The target is the DUF3558 domain-containing protein from Streptomyces marincola.

Target sequence: MTAYRSFSRSGAPILLGLAVLLTACSGDDTNYAIPAEICETAIAPETLQVLLPPGDEFEAASAPVSTTVTCEVSIDSRLYIDITGYAVVGALDPSEHARALQLENSVEENWGVGMPAVLADKGALVSLPCGAGDGTDAMLVQILVIGDHVPENERRQRVTDFTRSYVTGLAEQLDCDARPASAGPT

Starting binder sequence: DEVEELFEFYKGKFERLSEQGEYKAAVVYAFFVLVGYSDYSLEELAEMSDEELFELFFEVRDEVLR

Computed backbone of the complex, before any changes:
């Protein structure tokens, strides 16, 4: 009869455990929606959602007078995604940039002709073969994923998925034919 | 002018990252901007300390405006 000293836990914990796991991608309180477009660039919202923490207010903002790519994604006024890009001449070796940036758990991928990528836990670097029409012939794009809320064992894959989505949308926005190579269409 | 406005935006972002306590992200951000907008090579920038990169980051506006 007194074997249940923990009766202060009234009889609900078994069912609550299962229900909480089924809603894991948003945590307890995600009161914002992810748009299909950030800073005028189309994205797959599900790839951004898994990089962001719970919270109330979503904001995406860019520089008002920029010839560069900029996009800042904030939840409750805290920056969680930073995207910066600028046009360059010639092919860059993102692996040299990645070493200099000291990115952890990085891999190099070739996403097609003229599109080398470095993908890591805390961000990505992509050379997109889309010049600015001023003698440049590529755009170097850096994506930073900020904060510690993303599970470490899934972090690089989530960064990769968002980066593919973003650079696909960016190439369309720039009216550029470049697209990251995919493992397979569906 | 437009370049000055862009560097005020970059400076504001660096300060915001620092205020969030995201110092590694602030360093990575500053390094990326300096690669694109300074006369230093990747090797030269990679040899700098975090403090040297921060100091250079705030000086680059003056270099670009010359």
């Amino acid at each position: 009869m007194t074997a249940y000293r923990s009766f202060s836990r009234s009889g609900a914990p078994i069912l609550l455990g299962l229900a909480v796991l089924l809603t894991a991608c948003s945590g307890d309180d995600t009161n914002y929606a992810i748009p299909a477009e950030i800073c005028e660039t189309a994205i797959a919202p599900e790839t951004l959602q898994v990089l962001l923490p719970p919270g109330d207010e979503f904001e995406a903002a860019s520089a008002p007078v920029s010839t560069t790519v900029t996009c800042e994604v904030s939840i409750d006024s805290r920056l969680y995604i930073d995207i910066t890009g600028y046009a360059v001449v010639g092919a860059l070796d993102p692996s040299e940039h990645a070493r200099a940036l000291q990115l952890e758990n990085s891999v190099e991928e070739n996403w097609g002709v003229g599109m080398p990528a470095v993908l890591a836990d805390k961000g990505a670097l992509v050379s997109l073969p889309c010049g600015a029409g001023d003698g440049t012939d590529a755009m170097l794009v850096q994506i930073l994923v900020i904060g510690d809320h993303v599970p470490e064992n899934e972090r690089r894959q989530r960064v990769t998925d968002f980066t593919r989505s973003y650079v696909t949308g960016l190439a369309e926005q720039l009216d550029c034919d470049a697209r990251p190579a995919s493992a397979g269409p569906t | 002018d437009e370049v000055e406005e862009l560097f005020e935006f970059y400076k504001g972002k660096f300060e915001r990252l620092s205020e969030q306590g995201e110092y590694k992200a602030a360093v990575v951000y500053a390094f990326f901007v300096l690669v694109g907008y300074s006369d230093y090579s990747l090797e030269e920038l990679a040899e700098m300390s975090d403090e040297e990169l921060f100091e250079l980051f705030f000086e680059v506006r003056d270099e670009v405006l010359r």

All structures and outcomes here come from computation, and none has been measured by experiment.

Step 1 makes the binder mutations K13Y, V28L and L42Y. K13, in the first helix, forms salt bridges with target E72 and D82 and a hydrogen bond to T84. V28, in the second helix, touches target L144, and L42, in the third, rests on target E96 and H97. The variant ranks far worse than the start, which remains the working design. No reliable complex is predicted, so there are no new contacts to read. All three side chains grow, and crowding is one possible cause.

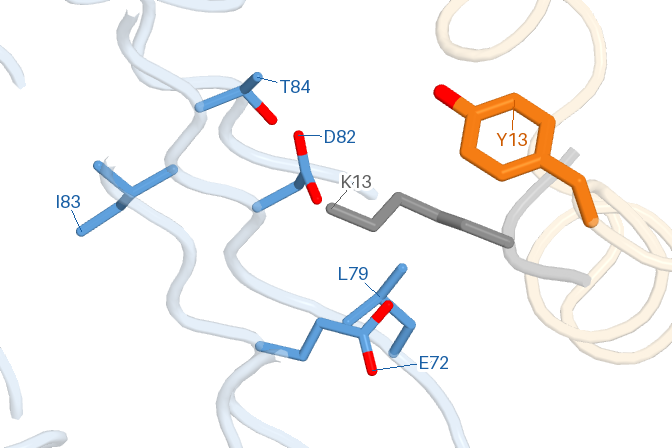
K13Y, laid onto the earlier pose near target E72, D82 and T84, with the old side chain gray, the new one orange and target residues blue. Each close-up shows one of several predicted models, with close polar atoms joined by dashes; the text counts only contacts that most of the models share.

Step 2 tries L6N, Y29W and L42F. Binder L6 lies against target T68, Y29 against D82, and L42 against E96 and H97. This combination ranks worse and is set aside. W29 hydrogen-bonds to target T84 and F42 adds a contact with A100, but N6 only grazes V65 and S66. Binder F9 also shifts, losing target S62 and E72 while gaining V65. A less well seated first helix may outweigh the gains elsewhere.

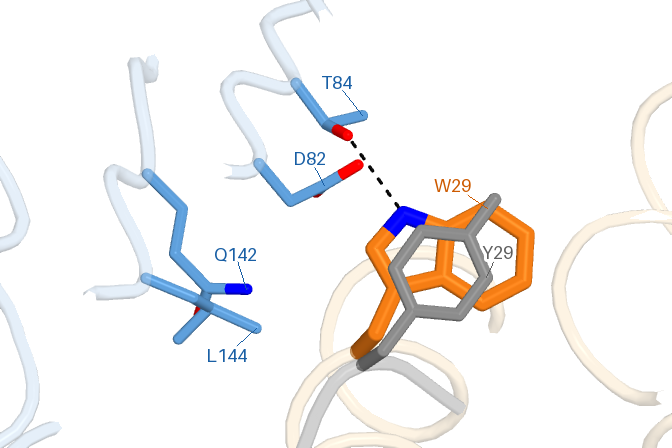
Y29W with target D82, T84, Q142 and L144.

Step 3 combines Q20R, F32S and L42I. Binder Q20 lies along target R78 and L79, hydrogen-bonding to both, while L42 meets E96 and H97. Binder F32 sits among target T84, Y86, L125, L140, V141 and Q142. The result ranks far worse, and its binding position is uncertain. Serine cannot fill the largely hydrophobic space of a phenyl ring, which makes F32S a natural suspect, though it is not tested alone.

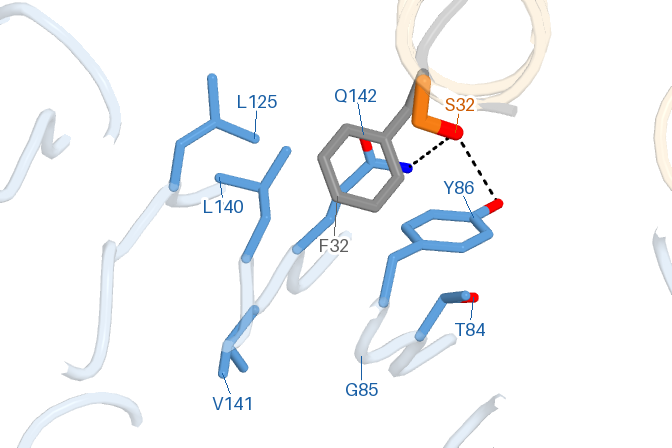
F32S among target Y86, L125, L140 and Q142.

In step 4 the mutations are Q20Y, F31I and F32S. Binder Q20 and F32 have the contacts just described, and F31 covers A100 and L101 on a target helix. Again the ranking is far worse, with no dependable model of the complex. Removing two adjacent rings probably strips much of the second helix's nonpolar contact surface.

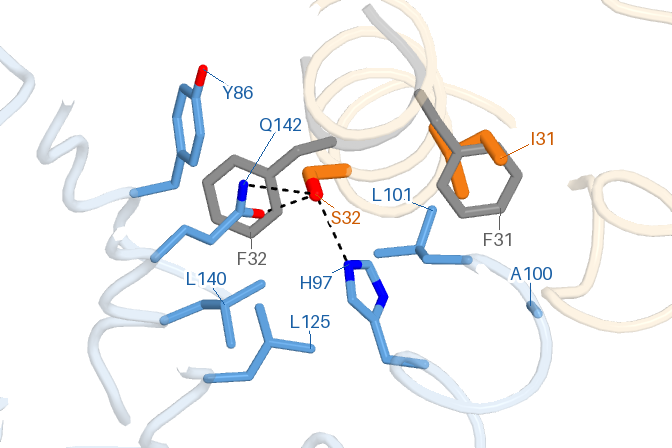
F32S and F31I near target Y86, A100, L101 and L125.

Step 5 introduces Y10S, F31W and F32V. Binder Y10 only brushes target T68 and T84, while F31 covers A100 and L101 and F32 fills the pocket beside Y86. The design ranks far worse and cannot be placed with confidence. Valine is hydrophobic but short, so the pocket may need reach as well as nonpolar character. The larger ring at 31 and the lost ring at 10 could also contribute.

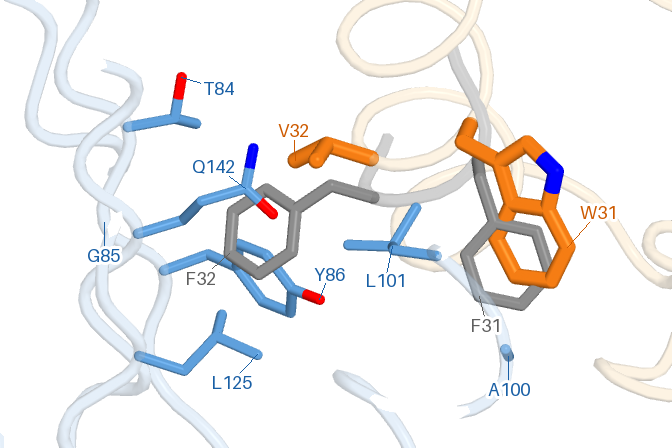
F32V and F31W near target Y86, A100, L101 and L125.

Step 6 makes K11D, Q20R and E51D. Binder K11 and E51 have no steady contact with the target, whereas Q20 holds R78 and L79. This variant ranks far worse too, without a trustworthy pose. Q20R is the only change at the interface, and it would bring a positive charge next to target R78. Repulsion is plausible, although aspartate also suits helices poorly, and the other two mutations may weaken the fold.

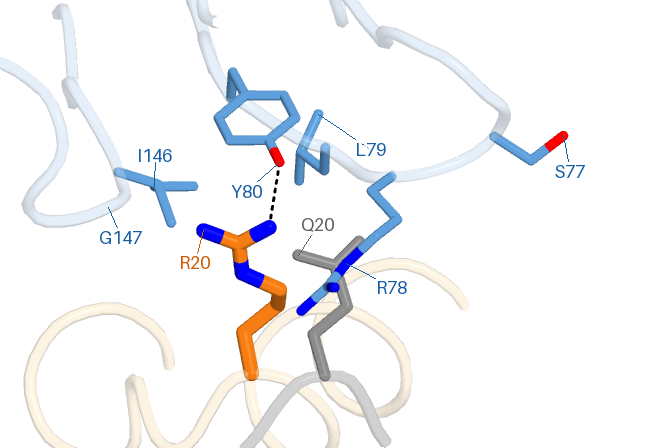
Q20R beside target S77, R78 and L79.

Step 7 tests E22V, Y29Q and F31I. Binder E22, in a loop, touches target I146; Y29 touches D82; and F31 touches A100 and L101. The outcome is a far worse rank. V22 keeps I146, and Q29 hydrogen-bonds to target D82 and T84, but I31 no longer holds steady contact. Binder R16 also loses its hydrogen bonds to target S74 and S77 and its contact with L79. The new polar bonds apparently cannot make up for these losses.

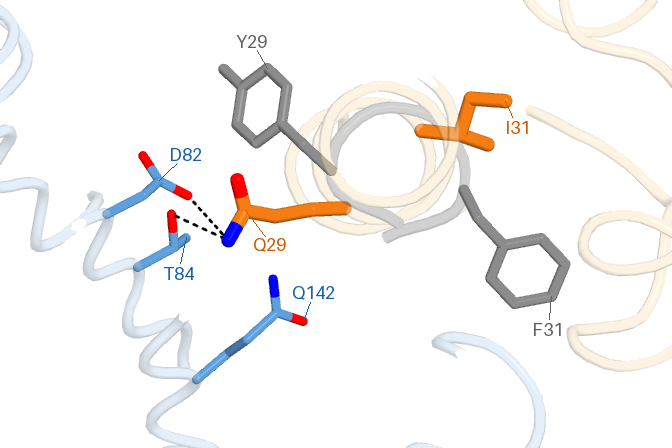
Y29Q and F31I near target D82, T84 and Q142, with the old binder laid onto the new pose.

Step 8 brings L6V, Y10F and G36A. Binder L6 rests on target T68, Y10 lightly touches T68 and T84, and the backbone of G36 hydrogen-bonds to Y86. Together they rank far worse. Neither V6 nor A36 keeps a steady contact, and F10 just grazes target Y86. Binder F9 again loses target S62 and E72. As in step 2, replacing L6 accompanies a shift at F9, suggesting that leucine helps seat this helix.

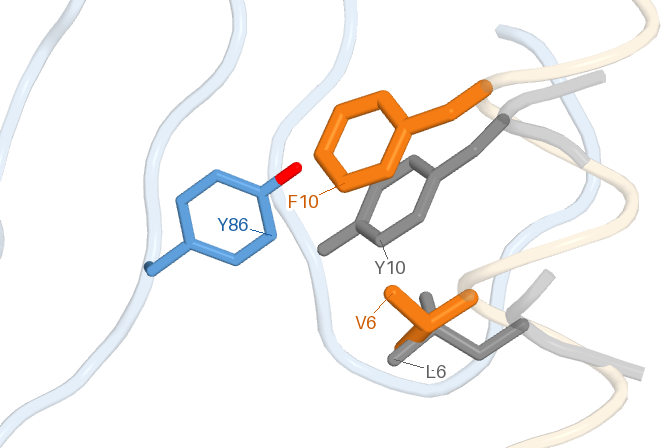
Y10F and L6V near target Y86, with the old binder laid onto the new pose.

For step 9 the mutations are F9L, Y10N and E22P. Binder F9 spans target S62, A63, T70 and E72, Y10 lies at the edge of the interface, and E22 meets target I146. The variant ranks far worse, and no clear binding mode emerges. The first helix loses two rings while proline constrains the following loop, and either could disturb the fit.

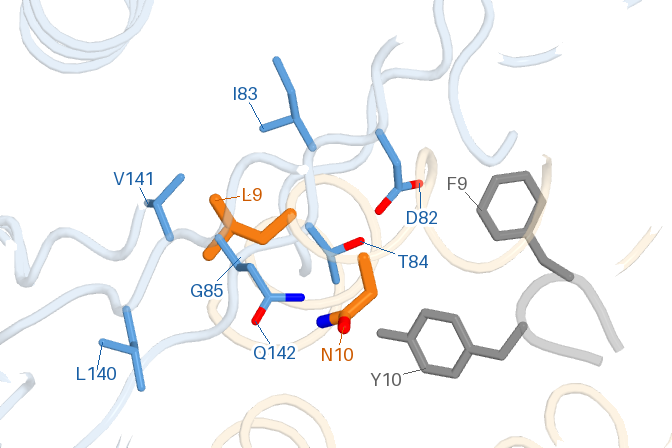
F9L and Y10N, laid onto the earlier pose, with target D82, T84, L140 and Q142.

Step 10 applies L6G, E22Q and F31Y, at binder positions that touch target T68, I146 and the A100–L101 pair, respectively. It ranks far worse, with the complex left uncertain. Glycine removes a side chain and tends to destabilize a helix, while tyrosine brings a hydroxyl to a nonpolar patch. Either may be responsible.

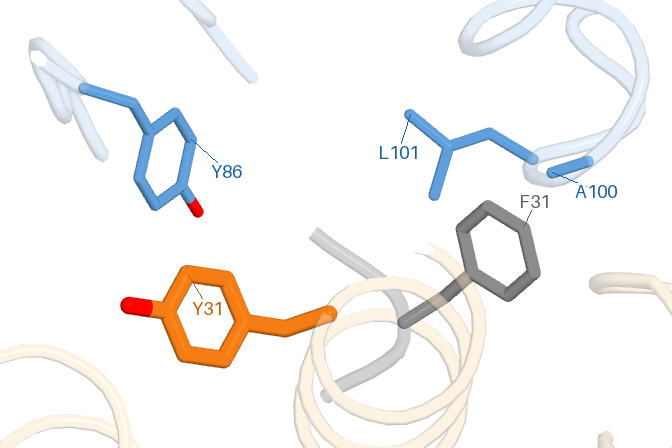
F31Y with target Y86, A100 and L101.

Step 11 makes E2R, Q20M and L42M. Binder E2 skims target V65, Q20 bonds to R78 and L79, and L42 lies on E96 and H97. The rank is far worse, and the predicted placement is unreliable. Methionine cannot reproduce glutamine's side-chain hydrogen bonding. Like arginine and tyrosine before it, it may be a poor partner for the exposed backbone of target L79.

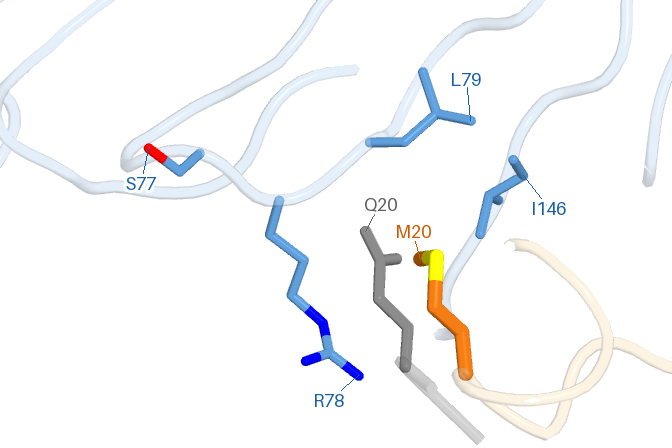
Q20M beside target R78, L79 and I146.

Step 12 combines F9L, L17E and E22D. Binder F9 covers target S62, A63, T70 and E72, L17 nestles against L79 and I146, and E22 also touches I146. These mutations rank far worse and yield no credible pose. Glutamate at 17 would put a charge against two hydrophobic side chains, a likely penalty on top of any cost of shrinking F9.

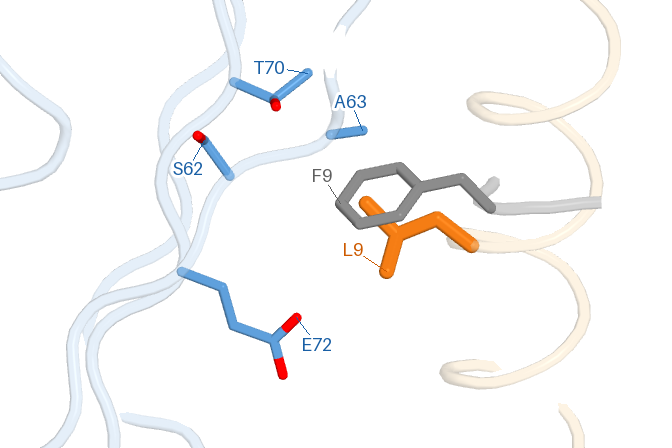
F9L with target S62, A63, T70 and E72.

Step 13 tries K13V, V28Q and G36A. Binder K13 pairs with target E72 and D82 and bonds to T84, V28 touches L144, and G36 bonds to Y86. This variant ranks better and becomes the working design. V13 keeps contact with target E72 without the salt bridges, Q28 reaches L101 as well as L144, and A36 lies against Y86. Binder F9 gains target A61 and Y29 gains L144, though Q20 loses its bond to R78.

Closer packing may compensate for the lost charge pairs, and compact valine may fit where the tyrosine of step 1 did not. No single mutation can take the credit. G36A also appeared in step 8, so its value may depend on its companions.

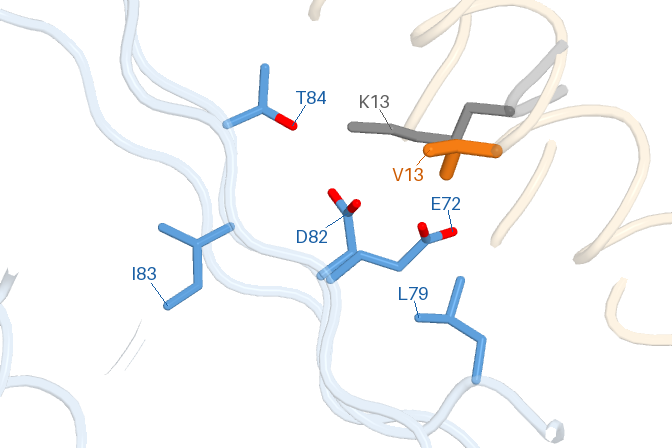
K13V with target E72, D82 and T84.

Step 14 adds E2S, F9M and A36V to the new working design. Binder E2 skims target V65, F9 spreads over A61, S62, A63, T70 and E72, and A36 touches Y86. The variant ranks far worse and is dropped. S2 has no steady contact, and M9 retains only target A63 and T70. V36 still touches Y86, but binder F32 loses its backbone hydrogen bond to that residue. The branched valine may be too bulky for such a close approach.

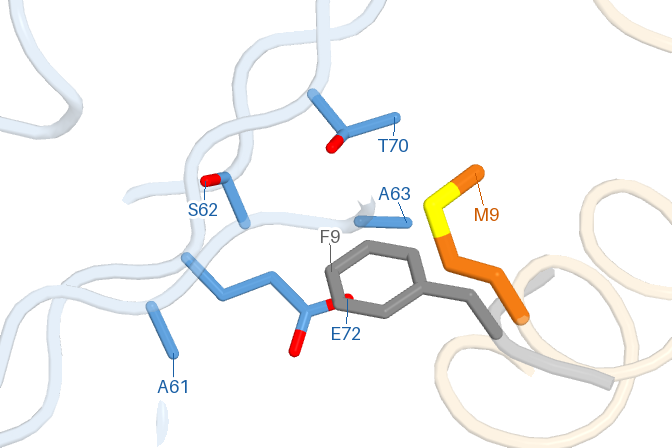
F9M with target A61, S62, A63, T70 and E72.

Step 15 makes E5F, F9M and Y29F. Binder E5 grazes target P64, F9 covers the patch around A63 and T70, and Y29 touches D82 and L144. The design ranks about level with the working design and is not kept. F5 lies on target A63 and P64, M9 keeps all the old partners except A61, and F29 trades L144 for T84. Methionine is thus tolerated at 9 in this setting, so it is unlikely to explain step 14 alone. Gains and losses may be cancelling here.

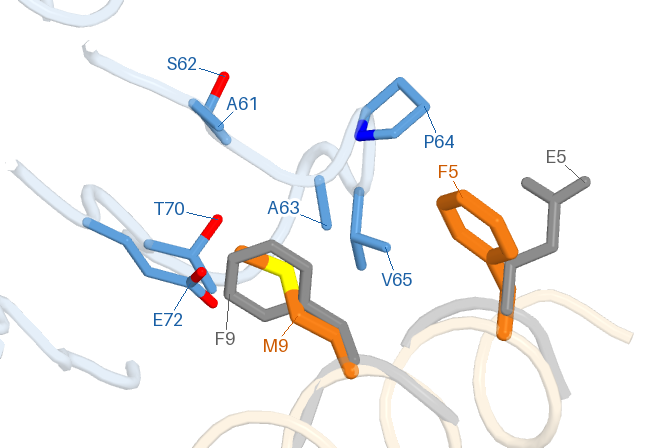
F9M and E5F near target S62, A63, P64 and T70.

Step 16 combines D1N, E15D and Y29F. Binder D1 and E15 make no steady target contact, while Y29 touches target D82 and L144. The variant ranks better and is carried forward. N1 and D15 still make no steady contact, and F29 sits on target D82 and T84. Binder E2, L6 and Y10 now pack against target V65, T68 and T84, respectively. Losing the hydroxyl may let the ring and the first helix settle closer, since similar L6 and Y10 contacts appeared in step 15. Indirect effects of the other two mutations remain possible.

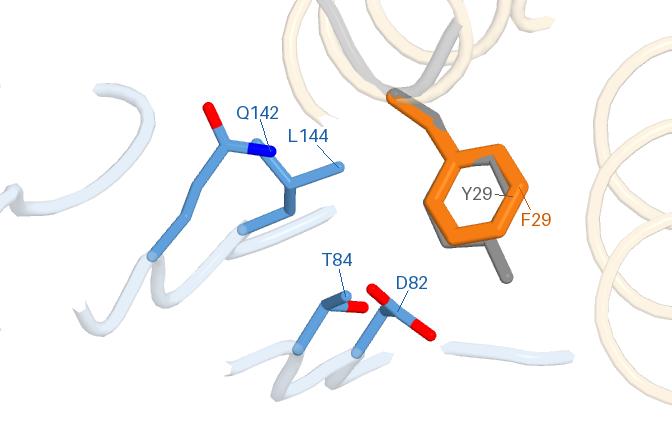
Y29F with target D82, T84, Q142 and L144.

This is the best design overall, carrying D1N, K13V, E15D, V28Q, Y29F and G36A. It ranks far better than the start, and its interface is predicted with confidence.

Final binder sequence: NEVEELFEFYKGVFDRLSEQGEYKAAVQFAFFVLVAYSDYSLEELAEMSDEELFELFFEVRDEVLR

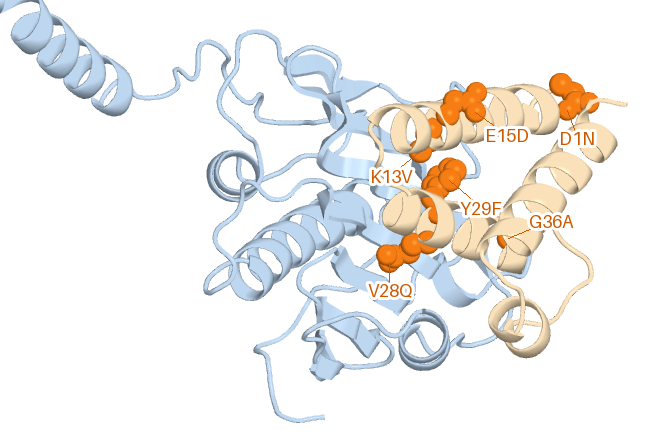
The final complex, with the target pale blue, the binder pale orange and the side chains that differ from the start as orange spheres.

Against this target, the predictions favor a second helix rich in phenylalanine: F32 in the pocket around target Y86, L125 and L140, F31 on A100 and L101, and F29 over D82 and T84. They pair these with glutamine at binder position 28, reaching target L101, Q142 and L144, and a small alanine at 36 beside Y86.

Along the binder's first helix, they favor leucine at 6, phenylalanine at 9, a compact valine at 13 and hydrophobic L17 against target L79 and I146. The retained polar anchors are binder R16, bonding to target E72, S74 and S77, and Q20, bonding to the L79 backbone. In the third helix, L42 stays on target E96 and H97.

The predictions argue against shrinking binder F32, replacing F31, L6 or Q20, putting a charge at 17, or going beyond alanine at 36. Because every mutation came with companions, these preferences are inferences from combinations.